Q: The target is an SRPBCC domain-containing protein from Alphaproteobacteria, possibly a single domain of it: MTQTQRADALDQNPVLRITRTFDAKPERVYAAFTNPGDLEKWFGPDGVNCIVHDIDPRPGGAYSFTMRGENGEEHPLSGIFKEVIKNQKLVYTWVWETGTMAGIETRVTLDFKAVSDGTELTLTHELLASETAVEMHNVGWSGSFDCLAVELINQPH

The starting binder is an antibody Fv: VH: EVQLVESGGGLVQPGGSLRLSCAASGFTLSDYYIHWVRQAPGKGLEWVASIYTGDGSTSYADSVKGRFTISADTSKNTAYLQMNSLRAEDTAVYYCARQRTLKTWGRDLPLGLDYWGQGTLVTVSS VL: DIQMTQSPSSLSASVGDRVTITCRASQSIRSNLAWYQQKPGKAPKLLIYSASTLRSGVPSRFSGSRSGTDFTLTISSLQPEDFATYYCQQDDYSSPLTFGQGTKVEIK

Predicted starting complex, target first:
Amino acid sequence: MTQTQRADALDQNPVLRITRTFDAKPERVYAAFTNPGDLEKWFGPDGVNCIVHDIDPRPGGAYSFTMRGENGEEHPLSGIFKEVIKNQKLVYTWVWETGTMAGIETRVTLDFKAVSDGTELTLTHELLASETAVEMHNVGWSGSFDCLAVELINQPH
Amino acid sequence: EVQLVESGGGLVQPGGSLRLSCAASGFTLSDYYIHWVRQAPGKGLEWVASIYTGDGSTSYADSVKGRFTISADTSKNTAYLQMNSLRAEDTAVYYCARQRTLKTWGRDLPLGLDYWGQGTLVTVSS
Amino acid sequence: DIQMTQSPSSLSASVGDRVTITCRASQSIRSNLAWYQQKPGKAPKLLIYSASTLRSGVPSRFSGSRSGTDFTLTISSLQPEDFATYYCQQDDYSSPLTFGQGTKVEIK
């Protein structure tokens, strides 16, 4: 028997992909990723607050956030927008300044697709460099999307 | 290829003792939780004991405190459950399972019990 | 100790049905909840952790959600291989761990 206990383990070139459907139009979901006020309300899993220092959502524009955890730990996060197609697509770099991922440049792609009951968001996060980093971001993004779902119900416009 | 393999189960009289082993391969027992979870025939899952290999801290279900001892030997990549003063209600399949916790985005995030062994049957009967 | 009340204890369903299983925690556990699938004679298999995070390799028809202390596992379109018993487990890093009593999903 050669069956592995790791049948669900990631391969050596992992790409994180998460697809979620939100009960809001694409323009509202897109705004949630580009508006500082929105980002500060939802971005981060439960127990984490996002502080937006700067965001310029145009090709070549920069963003800078701090993710503040439940114990007061601060994790600066920044990047550069590479592609911006209003209400349809965002591509930007994602670089943590501290921790085990410090200085490693990764790439986030967000695709916003209109569907009959709202928006189908596909997250693709590449260049994470290890299984641990993929799992770390899988949990972080999934938790953030739970918070986004709640925010879109509370603030549909 | 992460694997956990339990051994040491068998038939024992009430009041007897057994030592279960959980041999790990495909990863090093370092900074992981190892849990023992049991399942009586036809019943649900019941947590028994945990050890964190980083600092050796342990915890136990009330039903086994004072009778069971969990330990780990990182040089052998193996965790153990010493079961003393066994009772009929301890009859179950005993699983070992791995869990790690990652700090991400400013919080500690438990990742569930991601790998389980096949289980070893312990029968306590006269 | 945190009690996990899982419902229903069993259900019958047909291939293609949408299936929903719930767990209620006796106190706040934030999102520290995992879901497991167990088939007869096999060890449990982790499906979802942190309430909603799908483990790599688990089919996308499985999803998890949280509302306060109520947690839900959903199978959007039941497949033949999904007939199994499902357990929730509070996954708080402070012991003790506790499981729900299980939900058996059977062929109708």

How does it sit on the target?

A: It has no reliable placement. All structures and outcomes here are model predictions, and experiments might show different effects on binding. H: and L: mark the binder's heavy and light chains, and target residues have no prefix. Numbering runs sequentially along each chain.

Q: The first trial is L:R30G, in CDR-L1. What happens?

A: The arginine has no dependable contacts, and replacing it is predicted to be harmful. The glycine variant cannot be placed either, so the cause is unclear. The start remains the reference, meaning the best design so far.

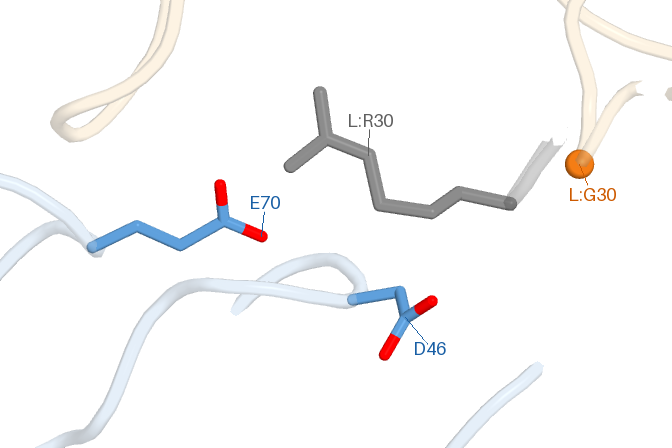
L:R30G is shown with Asp46 and Glu70, the old side chain in gray, the new one in orange and target residues in blue. The close-ups each come from a single predicted structure, whose polar contacts are dashed; a bond that most other predictions lack is treated as absent in the text.

Q: What about H:L109V, in CDR-H3?

A: The leucine's partners are likewise uncertain. With valine the modelled interface improves, and this becomes the reference. The binder now has a defined pose, with H:Val109 against Val139 on a target helix. The shorter hydrophobic side chain may let the loop settle there.

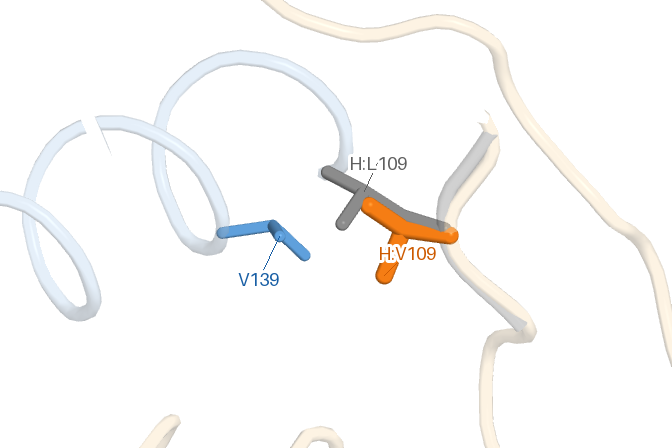
H:L109V is shown with target Val139.

Q: And H:L102R, in the same loop?

A: H:Leu102 rests against Thr132 and Met136. Arginine is expected to hurt badly. The pose becomes unreliable, plausibly because a long, charged side chain suits the nonpolar methionine surface poorly.

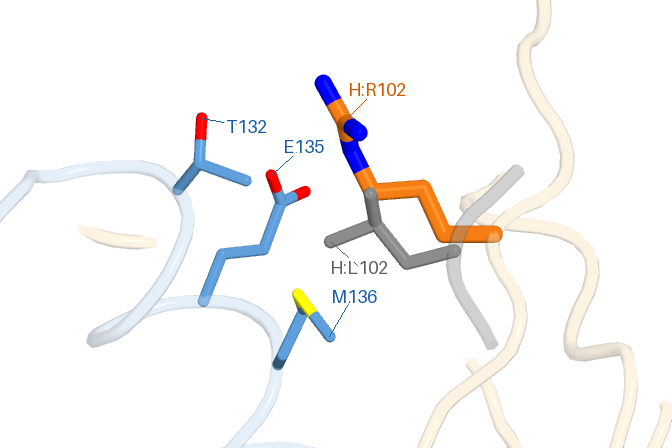
H:L102R is shown with target Thr132, Glu135 and Met136.

Q: What does L:S56L do in CDR-L2?

A: The serine makes no lasting contact. Leucine is predicted to be helpful and joins the reference. It reaches Val134, probably adding a small hydrophobic patch to the interface.

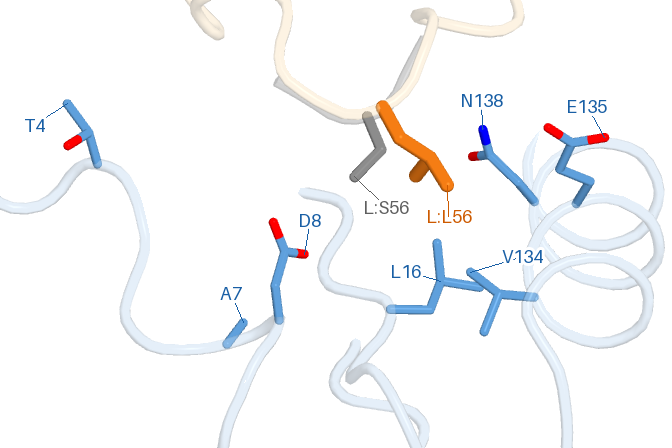
L:S56L is shown with target residues including Leu16, Val134 and Asn138.

Q: How does H:R100K, in CDR-H3, fare?

A: H:Arg100 only grazes Thr132. The modelled interface deteriorates with lysine, which finds no consistent partner. Since the charge is unchanged, arginine's reach may matter, but so faint a contact explains little.

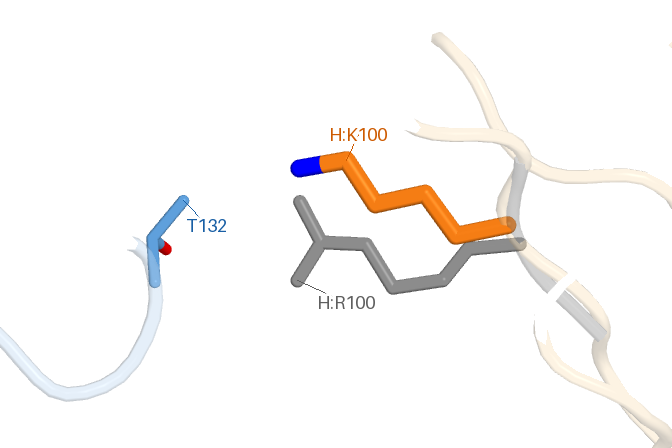
H:R100K is shown with target Thr132.

Q: What about the pair H:T104E + L:L56S?

A: In CDR-H3, H:Thr104 hydrogen-bonds to the Met136 backbone and lies against Met136 and Val139, while L:Leu56 touches Val134. The pair is predicted to be very harmful, leaving no trustworthy pose. Glutamate may fit poorly so close to the helix, but the leucine is lost too, so neither substitution takes sole blame.

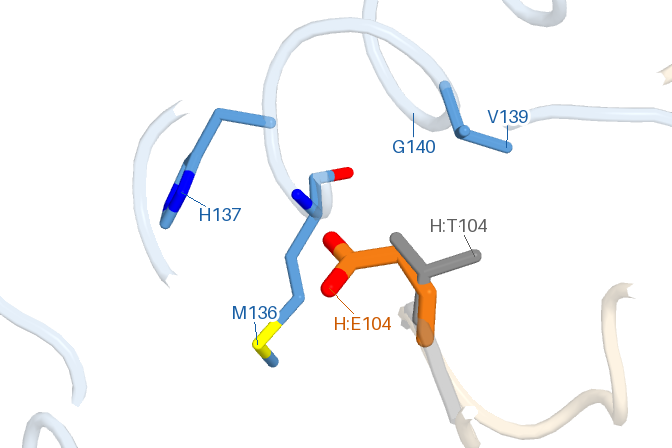
H:T104E is shown with target Met136, His137, Val139 and Gly140.

Q: And L:T53F, in CDR-L2?

A: The threonine nestles against Asn138, Val139 and Ser142. With phenylalanine the modelled interface deteriorates sharply. The binder's placement becomes uncertain, suggesting that the ring is too bulky for this spot.

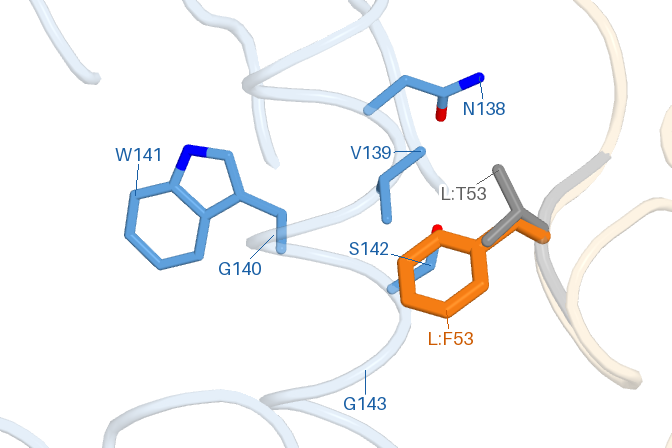
L:T53F is laid onto the earlier pose, with target residues including Asn138, Val139 and Ser142.

Q: What comes of H:D55G + H:R100E?

A: H:Asp55, in CDR-H2, has no regular partner, and H:Arg100 just brushes Thr132. Together the substitutions are expected to hurt greatly. Neither new residue holds a contact. The charge reversal or a more flexible CDR-H2 could be responsible, but the contacts do not settle it.

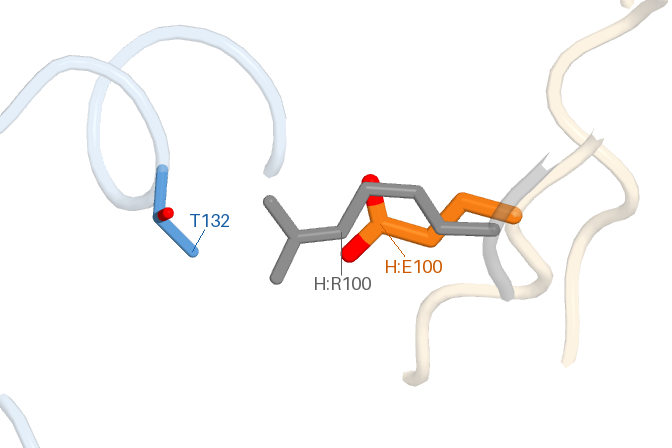
H:R100E is shown with target Thr132.

Q: What happens with L:L56N?

A: The leucine lies against Val134, and asparagine is predicted to be very harmful in its place. It only skims Val15, Val134 and Asn138. Although similar in size, a polar amide probably cannot replace the hydrophobic contact.

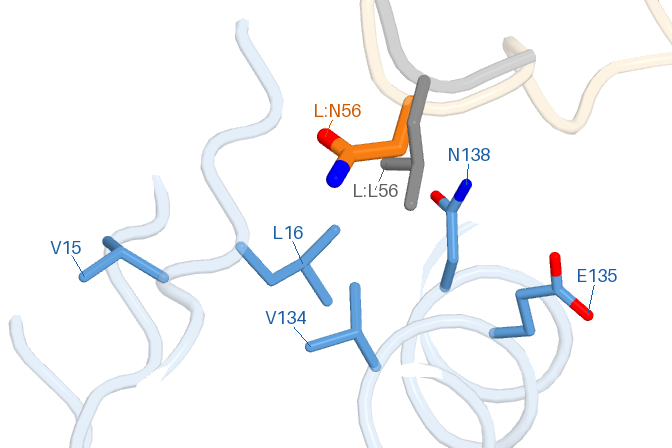
L:L56N is shown with target residues including Val15, Val134 and Asn138.

Q: And H:K103E + L:L56S?

A: H:Lys103, in CDR-H3, forms a salt bridge with Glu73, and L:Leu56 meets Val134. The modelled interface deteriorates. The new glutamate hydrogen-bonds to His75 but puts its negative charge near Glu73, while the serine loses hold of the target. Repulsion and lost packing may both contribute.

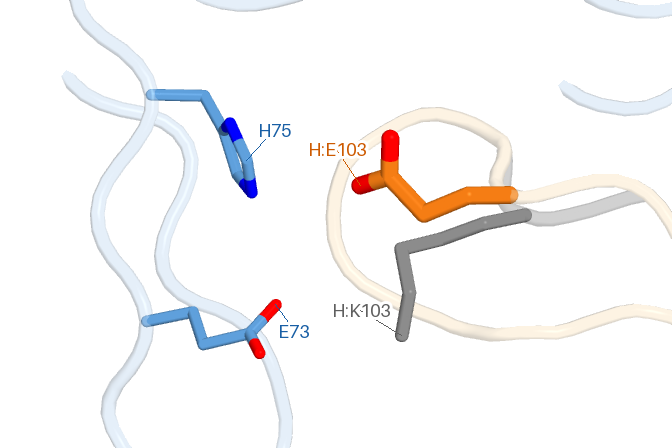
H:K103E is shown with target Glu73 and His75.

Q: How does L:Y49F + L:S52Y compare with the reference?

A: The framework residue L:Tyr49 touches Val139, and L:Ser52, in CDR-L2, hydrogen-bonds to Asp146. This pair is expected to hurt. L:Phe49 contacts Glu135 and Val139, while L:Tyr52 keeps the hydrogen bond and leans on Ser142 and Asp146.

The pose also shifts. Gains include a salt bridge from H:Arg100 to Glu135 and a hydrogen bond from L:Ser31 to Asp146. However, L:Thr53 leaves Val139 and Ser142, and the L:Leu54 backbone loses its hydrogen bond to Asn138. Those losses along the helix may outweigh the gains.

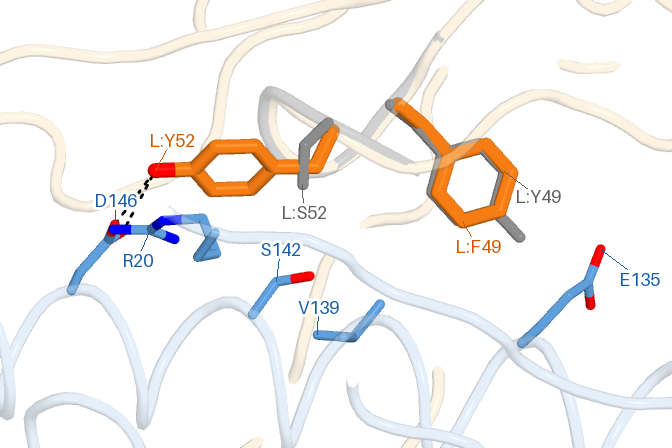
L:Y49F + L:S52Y is shown with target residues including Glu135, Val139 and Asp146, the old binder laid onto the new pose.

Q: What about L:L56E?

A: Again the leucine starts against Val134. The modelled interface deteriorates severely, and glutamate makes no stable contact. Together with the serine and asparagine results, this suggests that the current reference prefers a nonpolar side chain here.

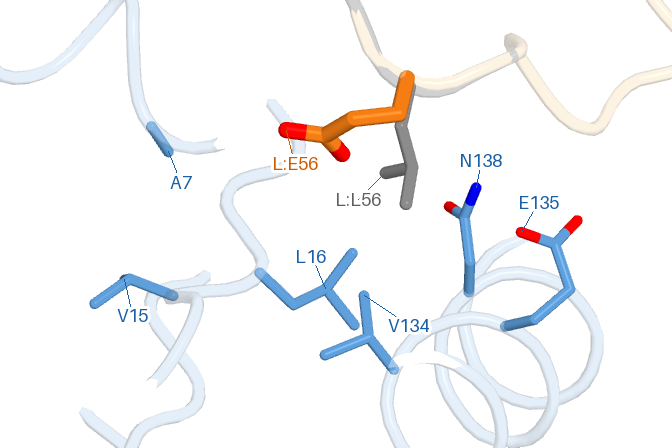
L:L56E is shown with target residues including Val134, Glu135 and Asn138.

Q: What does H:T104S + L:T53I do?

A: H:Thr104 bonds to the Met136 backbone and touches Met136 and Val139, while L:Thr53 meets Asn138, Val139 and Ser142. The pair is predicted to be helpful, and both enter the reference. Serine keeps the hydrogen bond and the Met136 contact. Isoleucine keeps the same neighbors, perhaps suiting Val139 by being branched like threonine but nonpolar, without phenylalanine's bulk.

Elsewhere, H:Arg100 gains a salt bridge to Glu135, L:Arg30 meets Asp46, and L:Ser31 hydrogen-bonds to Asp146. Contacts from H:Trp105 to Gly44 and L:Tyr49 to Val139 disappear, as does H:Arg107's bond to the Asp46 backbone. Neither substitution can be credited alone.

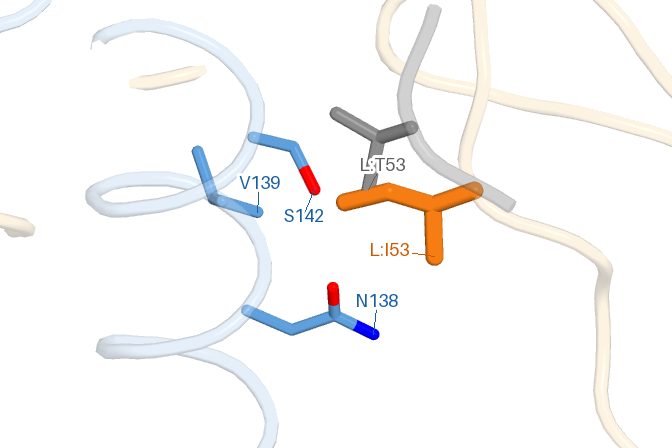
L:T53I is shown with target Asn138, Val139 and Ser142.

Q: And H:W105M, in CDR-H3?

A: The tryptophan sits among Phe43, Pro45, Met67, Trp94, Trp96, His137, Gly140 and Trp141. Methionine is expected to hurt severely. It touches Val48, Met67, His75 and Trp96 in a shifted pose. L:Ser52 gains a bond to Asp146, but H:Ser104 leaves Met136 and H:Arg107 leaves Pro45. A slim, flexible side chain probably cannot fill this aromatic pocket and anchor the loop as the broad indole ring does.

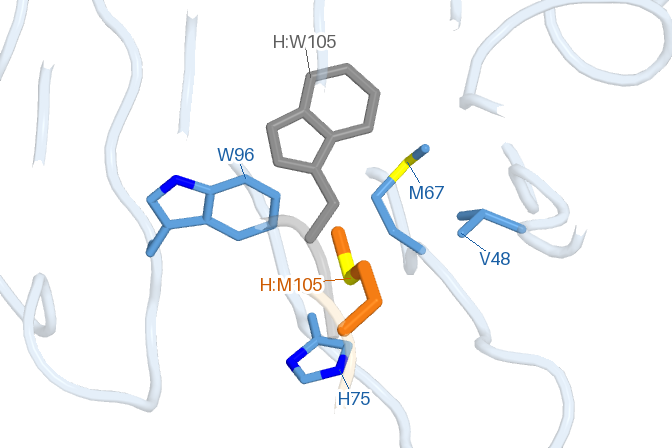
H:W105M is shown with target Val48, Met67, His75 and Trp96, the old binder laid onto the new pose.

Q: How does L:S31P, in CDR-L1, fare?

A: The serine hydrogen-bonds to Asp146. Proline is predicted to be very harmful. It only grazes Asp46, and neighboring L:Arg30 stops resting on that residue. The missing hydroxyl and a constrained backbone are both likely causes.

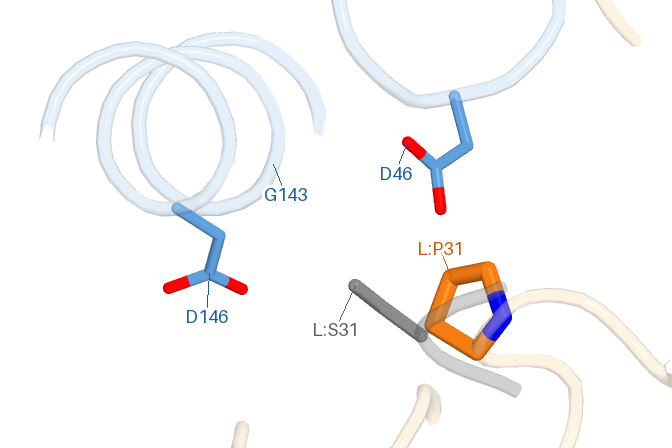
L:S31P is shown with target Asp46, Gly143 and Asp146.

Q: What about H:L113Y + L:L56S?

A: H:Leu113, in CDR-H3, has no persistent target contact, and in this reference neither does L:Leu56. The modelled interface improves, and both substitutions are carried forward. Neither new residue engages the target, so contacts do not explain the gain. Tyrosine might support the loop indirectly, and L:Leu56 may be dispensable once it no longer reaches Val134.

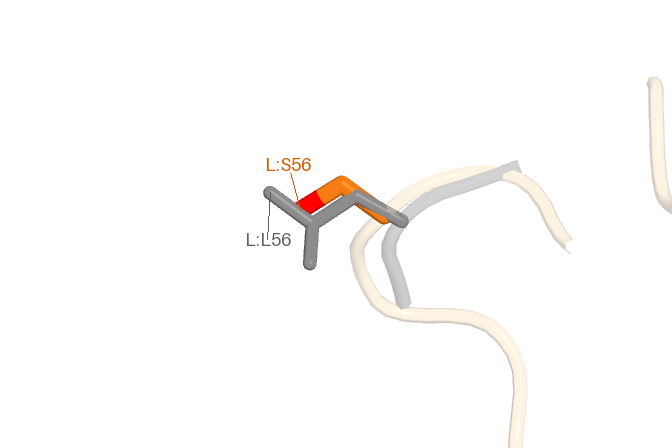
L:L56S is shown with no target residue close enough to draw.

Q: What does L:R30G do on this reference?

A: The arginine now lies against Asp46 and forms a salt bridge with Glu70. Glycine is predicted to be harmless but no real help, so the reference keeps arginine. Glycine barely reaches Asp46, and contacts from H:Ser104 to Val139 and L:Tyr49 to Glu135 also drop out. Why these losses cost so little is unclear, but the contrast with the first trial shows that a substitution's effect can depend on the surrounding design.

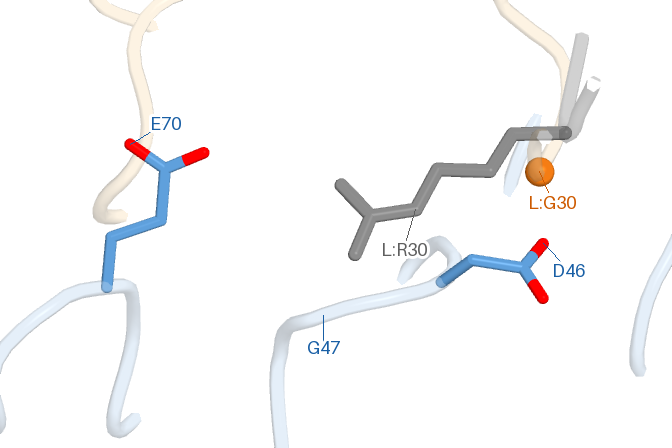
L:R30G is shown with target Asp46, Gly47 and Glu70.

Q: Which design is best overall?

A: It carries H:T104S + H:L109V + H:L113Y + L:T53I, with L:Ser56 restored: VH: EVQLVESGGGLVQPGGSLRLSCAASGFTLSDYYIHWVRQAPGKGLEWVASIYTGDGSTSYADSVKGRFTISADTSKNTAYLQMNSLRAEDTAVYYCARQRTLKSWGRDVPLGYDYWGQGTLVTVSS VL: DIQMTQSPSSLSASVGDRVTITCRASQSIRSNLAWYQQKPGKAPKLLIYSASILRSGVPSRFSGSRSGTDFTLTISSLQPEDFATYYCQQDDYSSPLTFGQGTKVEIK

Its modelled interface improves greatly over the start, and its pose is predicted with confidence.

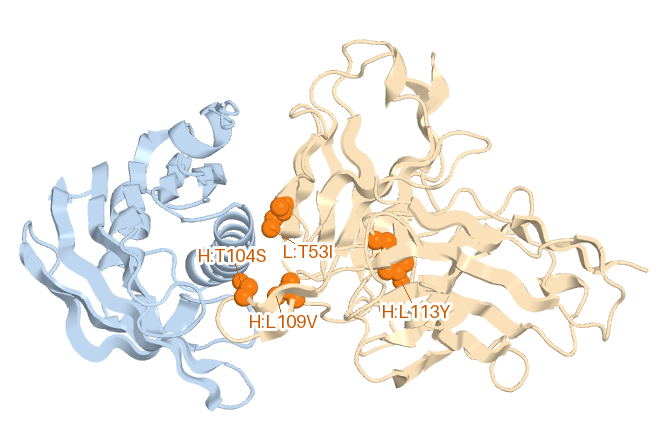
The whole final complex is shown with the target in pale blue, the binder in pale orange and side chains that differ from the start as orange spheres.

Q: What does this target want from a binder?

A: The predictions favor a large aromatic anchor, H:Trp105, in the pocket lined by Phe43, Trp94, Trp96 and Trp141. Along the helix from Glu135 to Val139, they favor moderately sized nonpolar side chains at H:Leu102, H:Val109 and L:Ile53, plus a small hydroxyl side chain at H:Ser104 to bond with the Met136 backbone.

Around this core, they favor positive charges and hydrogen-bond donors facing the target's acidic residues. H:Arg100 and L:Tyr49 meet Glu135, H:Lys103 meets Glu73, L:Ser31 meets Asp146, and the framework's L:Arg66 pairs with both Asp46 and Asp146. L:Arg30's salt bridge appears optional.

The predictions argue against trading the tryptophan for methionine, or placing arginine at H:102, lysine at H:100, phenylalanine at L:53 or proline at L:31. They also disfavor glutamate at H:100, H:103 and H:104, although each of those appears only alongside another substitution.